Predicted effects of point mutations in a nanobody directed at a helical, mixed-charge site on aryl-sulfate sulfotransferase

The target was an aryl-sulfate sulfotransferase from Alphaproteobacteria, possibly a single domain of the full protein. The site considered here is built mostly from helices and poses a mixed chemical problem. Greasy side chains (L28, L39, I43, F58, V73) lie among acidic ones (E31, E42), basic ones (K45, K66) and polar ones (N30, S32, N46, Q61, Q65), with a short loop at G33 and T34. A binder must therefore bury nonpolar surface without stranding charges or polar groups. The binder was a nanobody, whose three variable loops are called CDR1, CDR2 and CDR3. Both chains are numbered sequentially from the first residue shown, not by an antibody scheme.

Target sequence: MKKRSVSIRGHRTSLSLEDPFWDELLLLANESGTSVAGLITEIDKNRQAGLSSAVRIFVLQTLKQKAAACRTVSGVTD

Starting nanobody: DVQLQESGGGLVQAGGSLRLSCAASGSISNFFALGWWRQAPGKEREFVARIYLVGLTHLADSVKGRFTISIDSAENTLALQMNRLKPEDTAVYYCFAGSGGSYWGQGTQVTVSS

The predicted pose of the binder on its target:
Amino acid sequence: MKKRSVSIRGHRTSLSLEDPFWDELLLLANESGTSVAGLITEIDKNRQAGLSSAVRIFVLQTLKQKAAACRTVSGVTD
Amino acid sequence: DVQLQESGGGLVQAGGSLRLSCAASGSISNFFALGWWRQAPGKEREFVARIYLVGLTHLADSVKGRFTISIDSAENTLALQMNRLKPEDTAVYYCFAGSGGSYWGQGTQVTVSS
């Protein structure tokens, strides 16, 4: 687990996150057309828990939904 | 092979409202992120709003409190509700979808007269 400093609306915030979560967060930010700092800022605005926990939950939920979409065969002749 | 089609643009008086829609040829659940960007004449394309499939939303500061982004899963569409429109909101509005790549619609013109 590594501490990382990110700027959120001009305020520096420390984030402790395991590398697999961080690596996935980078990929998701690129796919959404934003920076990793921007994505964390968006997560922070809606969080109900600590920032690191909210980021982990976001990554997990996103991956679960992407996996479910991949398993949908008939409706995904996309 | 994703096709995005915007609708709902037009001419409106300042203070008025418009609702933009974006229809996708495939299931909207295939996209991690969906959004709206806009481009005014002579300006670079700028971010307006983004919604993630998991429900998080983000709005540009210039439109907060006036615009709302939503997904209608039953209609398989992305929507942008624009209220209290200002002349500076005049632009071509583009639908965006992201998942392993970036996909853009053709754009719909929104014109806000004083």

Structures and binding changes alike were computed, the latter from how favorably a structure prediction model judged each variant's interface; nothing was measured. The model could not place the starting nanobody reliably on the target, so contacts for the earliest mutants are largely unknown. Each mutant was compared with the current lead, which at the outset was the starting design.

The first mutant was R50H, in CDR2. What it produced, where the target was concerned, was weaker predicted binding, and the starting design remained the current lead. Neither R50 nor H50 had a dependable set of contacts. Arginine carries a full positive charge, whereas histidine is often neutral, so a weakened attraction to the acidic part of the site is a plausible reason.

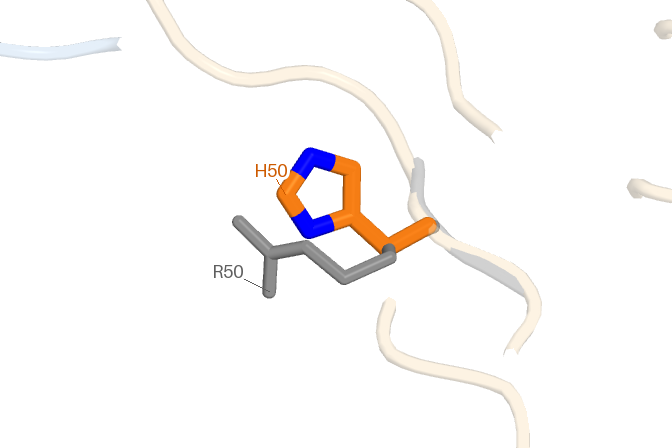
R50H in close-up, with the old binder laid onto the new pose, the old side chain gray and the new one orange; target residues would be blue, but none is close enough to be drawn. In every panel, a dashed line is a polar contact in that particular model; the text counts only contacts that most of the models share.

The next mutant, N30I/R50Q, joined a CDR1 mutation to another CDR2 change at R50. With the pair introduced, the predicted verdict for binding was impairment, and it was not carried forward. No contacts could be assigned with confidence at either position. Glutamine is polar but uncharged, so losing the arginine charge may again have mattered; the share due to N30I cannot be separated.

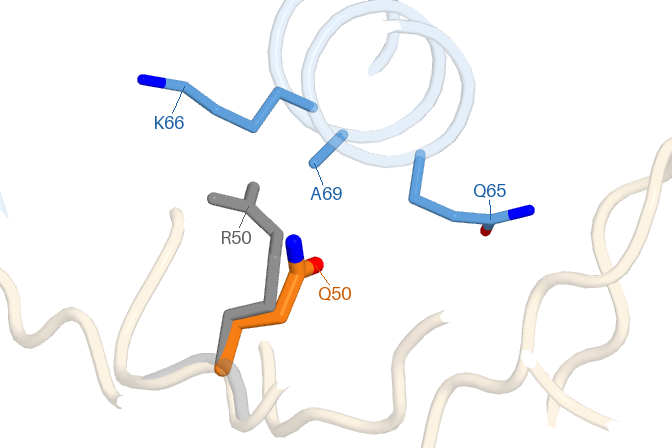
R50Q in close-up, with the old binder laid onto the new pose and target residues Q65, K66 and A69 drawn.

N30R placed a long, positively charged side chain in CDR1. Following this mutation, predicted binding to the target was essentially unaltered, and the current lead stayed in place. The contacts of N30 were unresolved, while R30 made only a marginal approach to target A69. Alanine offers no charge for arginine to pair with, which may be why the added charge brought no gain.

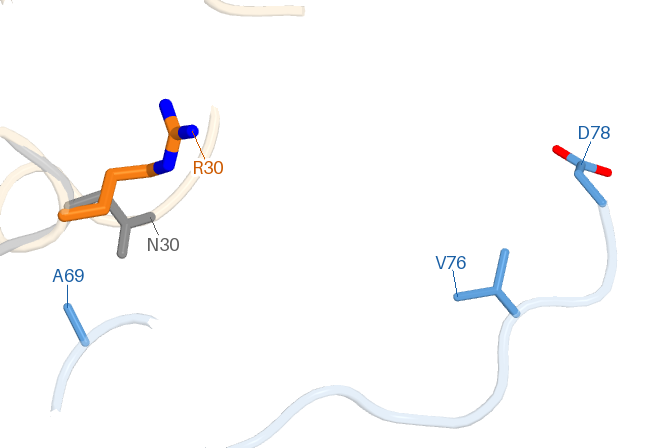
N30R in close-up, with target residues A69, V76 and D78 drawn.

G98K replaced a CDR3 glycine with lysine. Engineered into the current lead, the mutation loosened predicted binding to the target and was set aside. The model gave no reliable contacts before or after. Glycine has no side chain, so the bulk of lysine may have been hard to accommodate here.

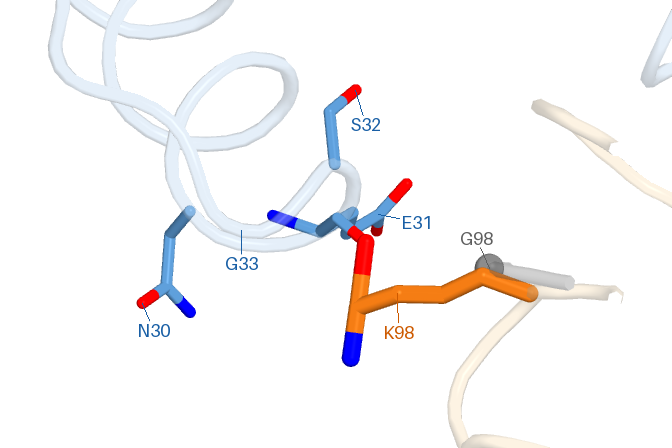
G98K in close-up, with target residues N30, E31, S32 and G33 drawn.

L56P exchanged one nonpolar CDR2 residue for another, more rigid one. What it produced, where the target was concerned, was nearly unaltered predicted binding, so the lead did not change. Neither side chain could be assigned trustworthy contacts, and the result has no clear structural explanation.

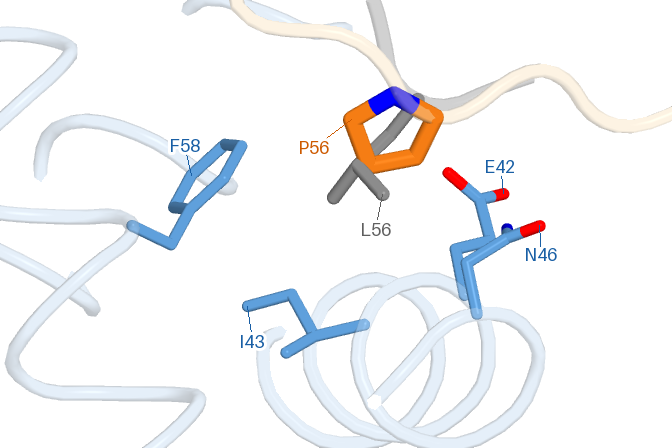
L56P in close-up, with target residues E42, I43, N46 and F58 drawn.

L53R put a positive charge in place of a nonpolar side chain in CDR2. Once it was introduced, the predicted verdict for binding was little or no change, and the current lead was retained. The interface around both residues remained uncertain. The position apparently tolerated charge, although no partner for it could be identified.

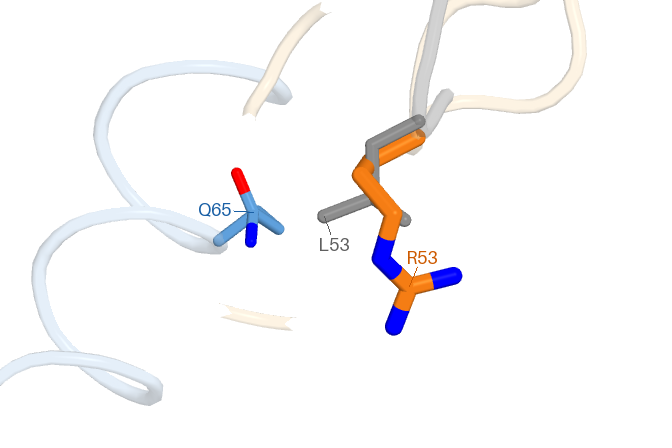
L53R in close-up, with target residue Q65 drawn.

Y52Q removed an aromatic ring from CDR2 and left a smaller polar side chain. Following this mutation, predicted binding to the target was reduced, and Y52 was kept. The contacts of both residues were unresolved. Glutamine can still hydrogen-bond but has no ring to bury, so the loss of aromatic surface is the likelier cause.

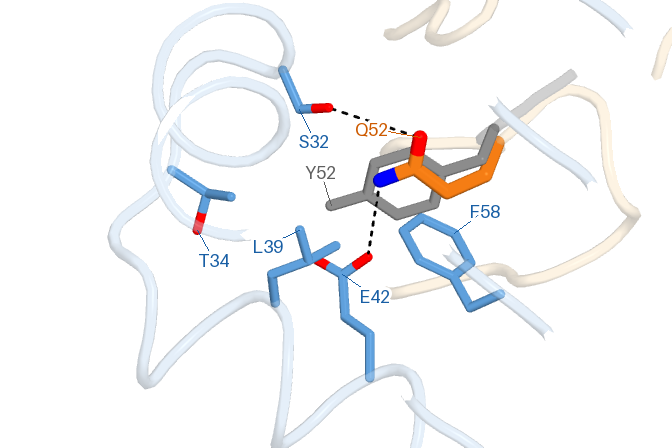
Y52Q in close-up, with target residues S32, T34, L39, E42 and F58 drawn.

G26D introduced a negative charge at the beginning of CDR1. Engineered into the current lead, it roughly preserved predicted binding to the target, and G26 was retained. No dependable contact was seen for either residue, so the position may contribute little directly.

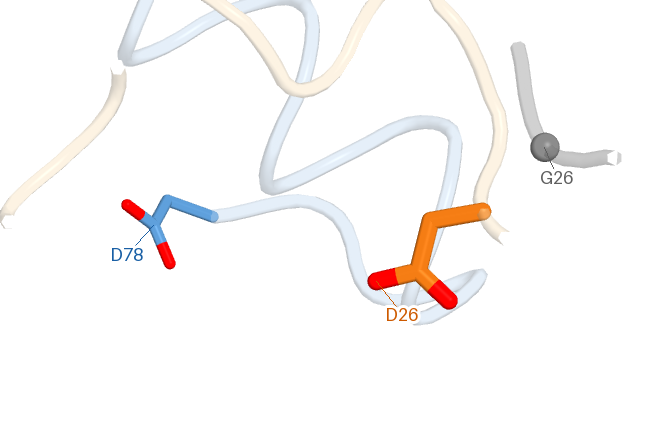
G26D in close-up, with target residue D78 drawn.

S102Q lengthened a polar side chain in CDR3. What it produced, where the target was concerned, was tighter predicted binding, and this mutant became the current lead. S102 had no reliably placed contacts, whereas the side chain of Q102 hydrogen-bonded to the backbone of target N30. The longer amide probably reached a polar group that serine could not.

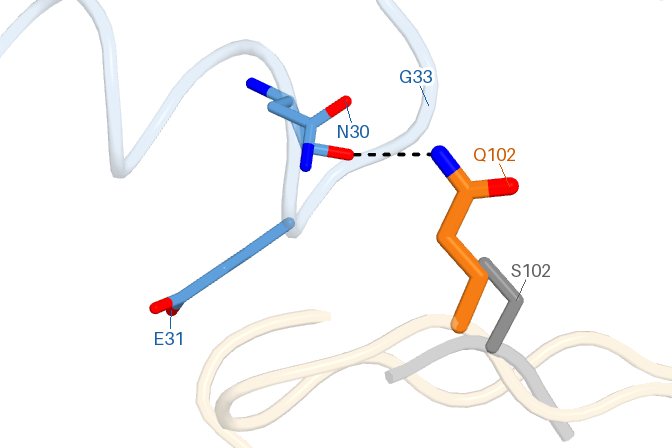
S102Q in close-up, with target residues N30, E31 and G33 drawn.

Y52G was tested in this new background and stripped the CDR2 position of its whole side chain. With it introduced, the predicted verdict for binding was severe impairment, and the mutant was rejected. In the lead, Y52 packed against target S32, L39, E42 and F58 and hydrogen-bonded to E42. For G52 the model no longer found a dependable pose. Losing the large aromatic surface probably accounts for much of the damage.

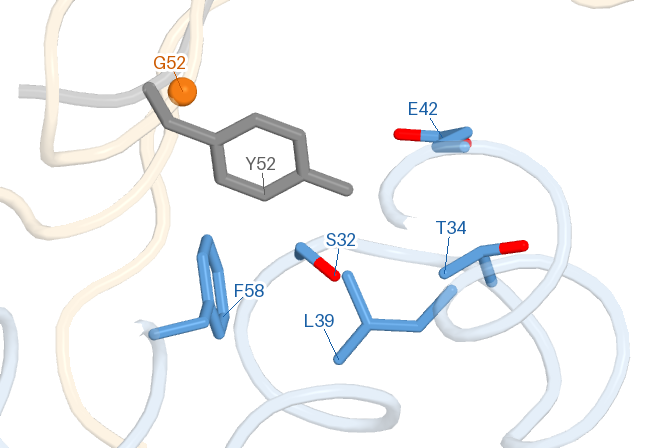
Y52G in close-up, laid onto the earlier design's pose, with target residues S32, T34, L39, E42 and F58 drawn.

Y52F/L53P combined two neighboring CDR2 mutations. Following them, predicted binding to the target was close to unaltered, and the current lead was not replaced. F52 kept its packing on S32, L39 and F58 but lost the hydrogen bond to E42, while P53 touched Q65 less than L53 had. L56 also lost its contact with E42. In CDR1, the backbones of S29 and F31 gained hydrogen bonds to Q65, and N30 gained packing on A69. Retaining the ring probably helped limit the loss, though the two mutations were not separated.

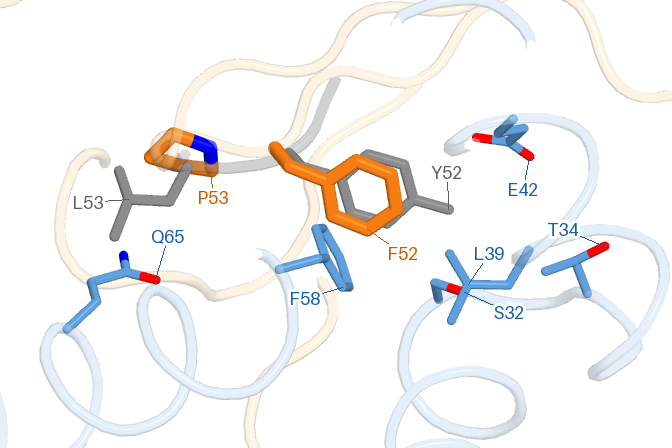
Y52F and L53P in close-up, with target residues S32, T34, L39, E42, F58 and Q65 drawn.

A33V enlarged a small nonpolar side chain in CDR1. Engineered into the current lead, the mutation greatly tightened predicted binding to the target, and it was carried forward. Both A33 and V33 packed on target S32. Elsewhere, the S29 backbone gained a hydrogen bond to Q65 and F32 gained contact with E31, but F32 lost F58 and L56 lost E42. Valine's extra nonpolar bulk may have filled space better, yet these mixed changes do not fully explain so large a gain.

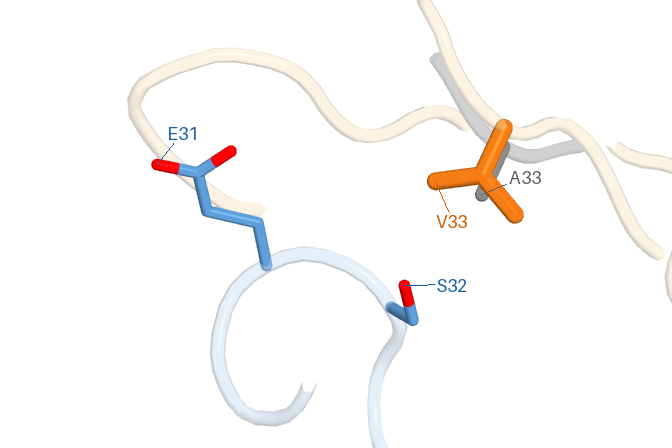
A33V in close-up, with target residues E31 and S32 drawn.

F32E replaced an aromatic CDR1 side chain with an acidic one. What it produced, where the target was concerned, was weaker predicted binding, and F32 was retained. Both residues packed on L28, E31, T62 and K66. E32 formed a salt bridge with K66 but also lay near the like-charged E31, and the S29 backbone lost its hydrogen bond to Q65. New contacts from V54 to T62, L56 to E42 and the S99 backbone to E31 did not compensate. Repulsion from E31 is a plausible contributor.

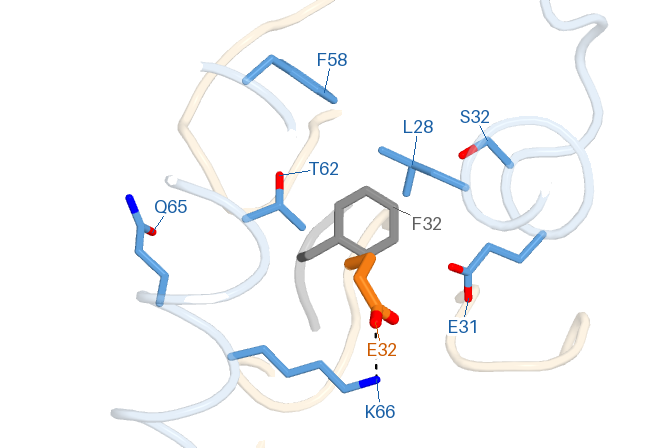
F32E in close-up, with target residues L28, E31, S32, F58, T62, Q65 and K66 drawn.

F32H tested a smaller, more polar ring at the same position. With it introduced, the predicted verdict for binding was no appreciable change, and the current lead stood. H32 kept the packing on L28, E31, T62 and K66 and added a hydrogen bond to E31. An aromatic ring without a negative charge appeared acceptable here.

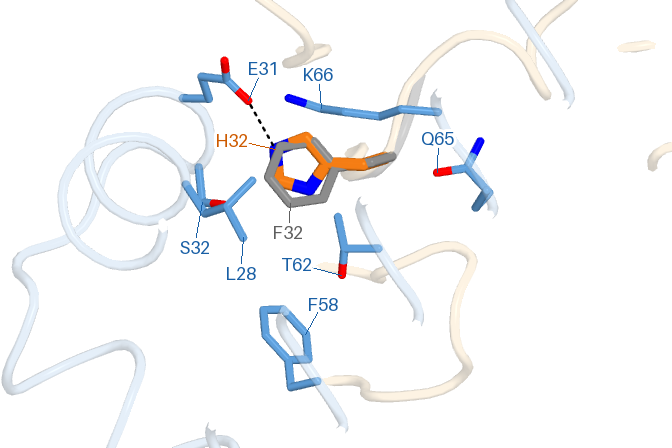
F32H in close-up, with target residues L28, E31, S32, F58, T62, Q65 and K66 drawn.

T57Q lengthened a polar side chain in CDR2. Following this mutation, predicted binding to the target was about the same, and T57 was kept. Both side chains made only slight contact with N46, so the extra length seemingly found nothing further to engage.

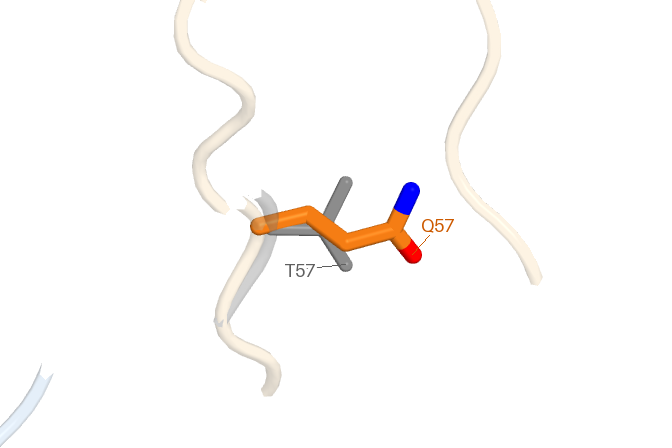
T57Q in close-up; no target residue is close enough to be drawn.

F96R replaced an aromatic side chain in CDR3 with a charged one. Engineered into the current lead, it loosened predicted binding to the target and was discarded. F96 packed on S32; R96 kept that contact and its side chain added hydrogen bonds to the backbones of E31 and S32. However, W37 lost packing on G33, and Q102 lost its hydrogen bond to the N30 backbone. The new polar contacts apparently did not repay the loss of the aromatic residue and these neighboring interactions.

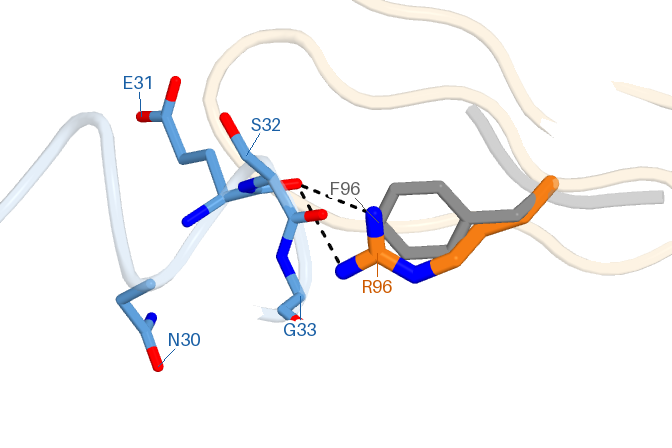
F96R in close-up, with target residues N30, E31, S32 and G33 drawn.

N30L/G101N paired a nonpolar CDR1 mutation with a polar CDR3 one. What it produced, where the target was concerned, was practically unaltered predicted binding, and neither mutation was adopted. L30 packed more fully on A69 and V73 than N30 had, N101 touched E31 as lightly as G101, and W37 lost its contact with G33. That loss may have offset the added nonpolar contact, but the pair leaves individual effects unresolved.

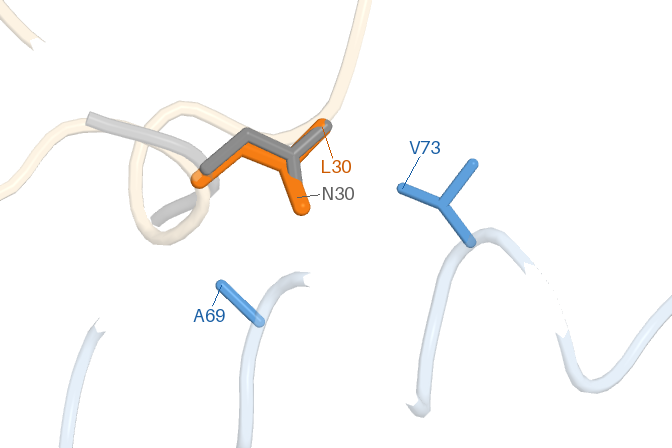
N30L in close-up, with target residues A69 and V73 drawn.

L56H exchanged a nonpolar CDR2 side chain for a more polar ring. With it introduced, the predicted verdict for binding was impairment, and L56 was retained. L56 packed on I43, N46 and F58, whereas H56 kept only N46. The loss of nonpolar contact with I43 and F58 is the likeliest reason.

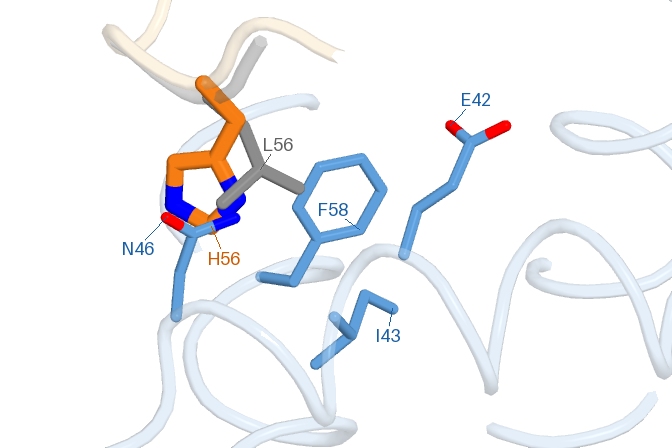
L56H in close-up, with target residues E42, I43, N46 and F58 drawn.

F31L/L53Q joined a change from aromatic to aliphatic in CDR1 with a change from nonpolar to polar in CDR2. Following these mutations, predicted binding to the target was enhanced, and the double mutant became the current lead. L31 touched Q65 as lightly as F31 had, and Q53 still packed on Q65. Elsewhere, N30 gained packing on A69, F32 on F58, and L56 on E42. A polar glutamine may suit Q65 better than leucine did, but the benefit cannot be assigned to either mutation alone.

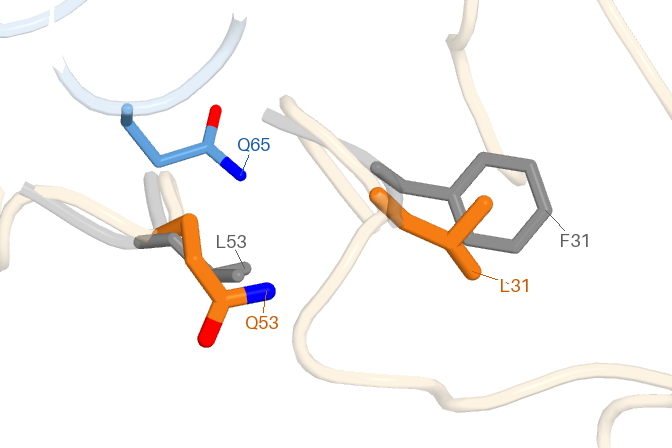
L53Q and F31L in close-up, with target residue Q65 drawn.

The best design overall was this last mutant, which carried S102Q, A33V, F31L and L53Q relative to the starting nanobody. Its predicted binding was far better than that of the start, with moderate confidence in the modelled interface.

Final nanobody: DVQLQESGGGLVQAGGSLRLSCAASGSISNLFVLGWWRQAPGKEREFVARIYQVGLTHLADSVKGRFTISIDSAENTLALQMNRLKPEDTAVYYCFAGSGGQYWGQGTQVTVSS

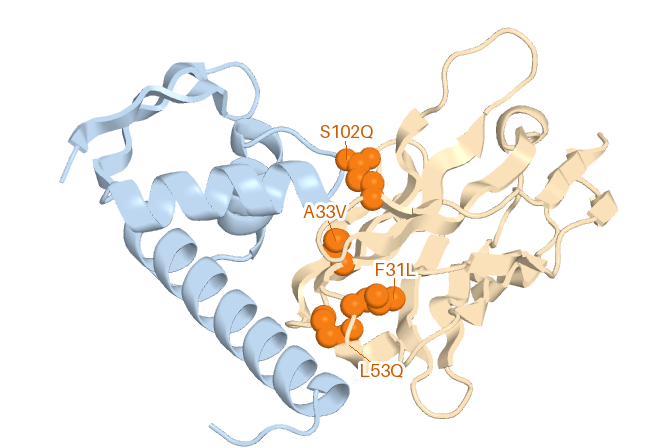
The whole final complex, with the target pale blue, the binder pale orange, and the side chains that differ from the start shown as orange spheres.

Taken together, the predictions favored a binder that covers this site with nonpolar and aromatic surface while answering its polar groups at selected points. CDR2 carried much of the modelled interface. Position 52 needed an aromatic ring to cover S32, L39 and F58: glutamine and glycine were both unfavorable, while phenylalanine was tolerated alongside L53P. Position 50 favored arginine, which in the final model paired with E42, hydrogen-bonded to the S32 backbone and packed on T34. Leucine at position 56 suited the pocket around I43, N46 and F58 better than histidine, although proline had appeared neutral before a reliable pose emerged. Position 53 was more permissive, and its glutamine was favorable only as tested with F31L.

In CDR1, valine at position 33 was strongly favored over alanine. Position 32 accepted phenylalanine or histidine, but a negative charge near E31 was best avoided. No replacement at position 30 showed a clear benefit. In CDR3, glutamine at position 102 was favored for its reach to the N30 backbone, F96 was preferred to arginine beside S32, and lysine was unfavorable at position 98. The broader lesson is that a new hydrogen bond or salt bridge was not enough by itself: in these predictions, polar additions helped most when the surrounding nonpolar packing was preserved.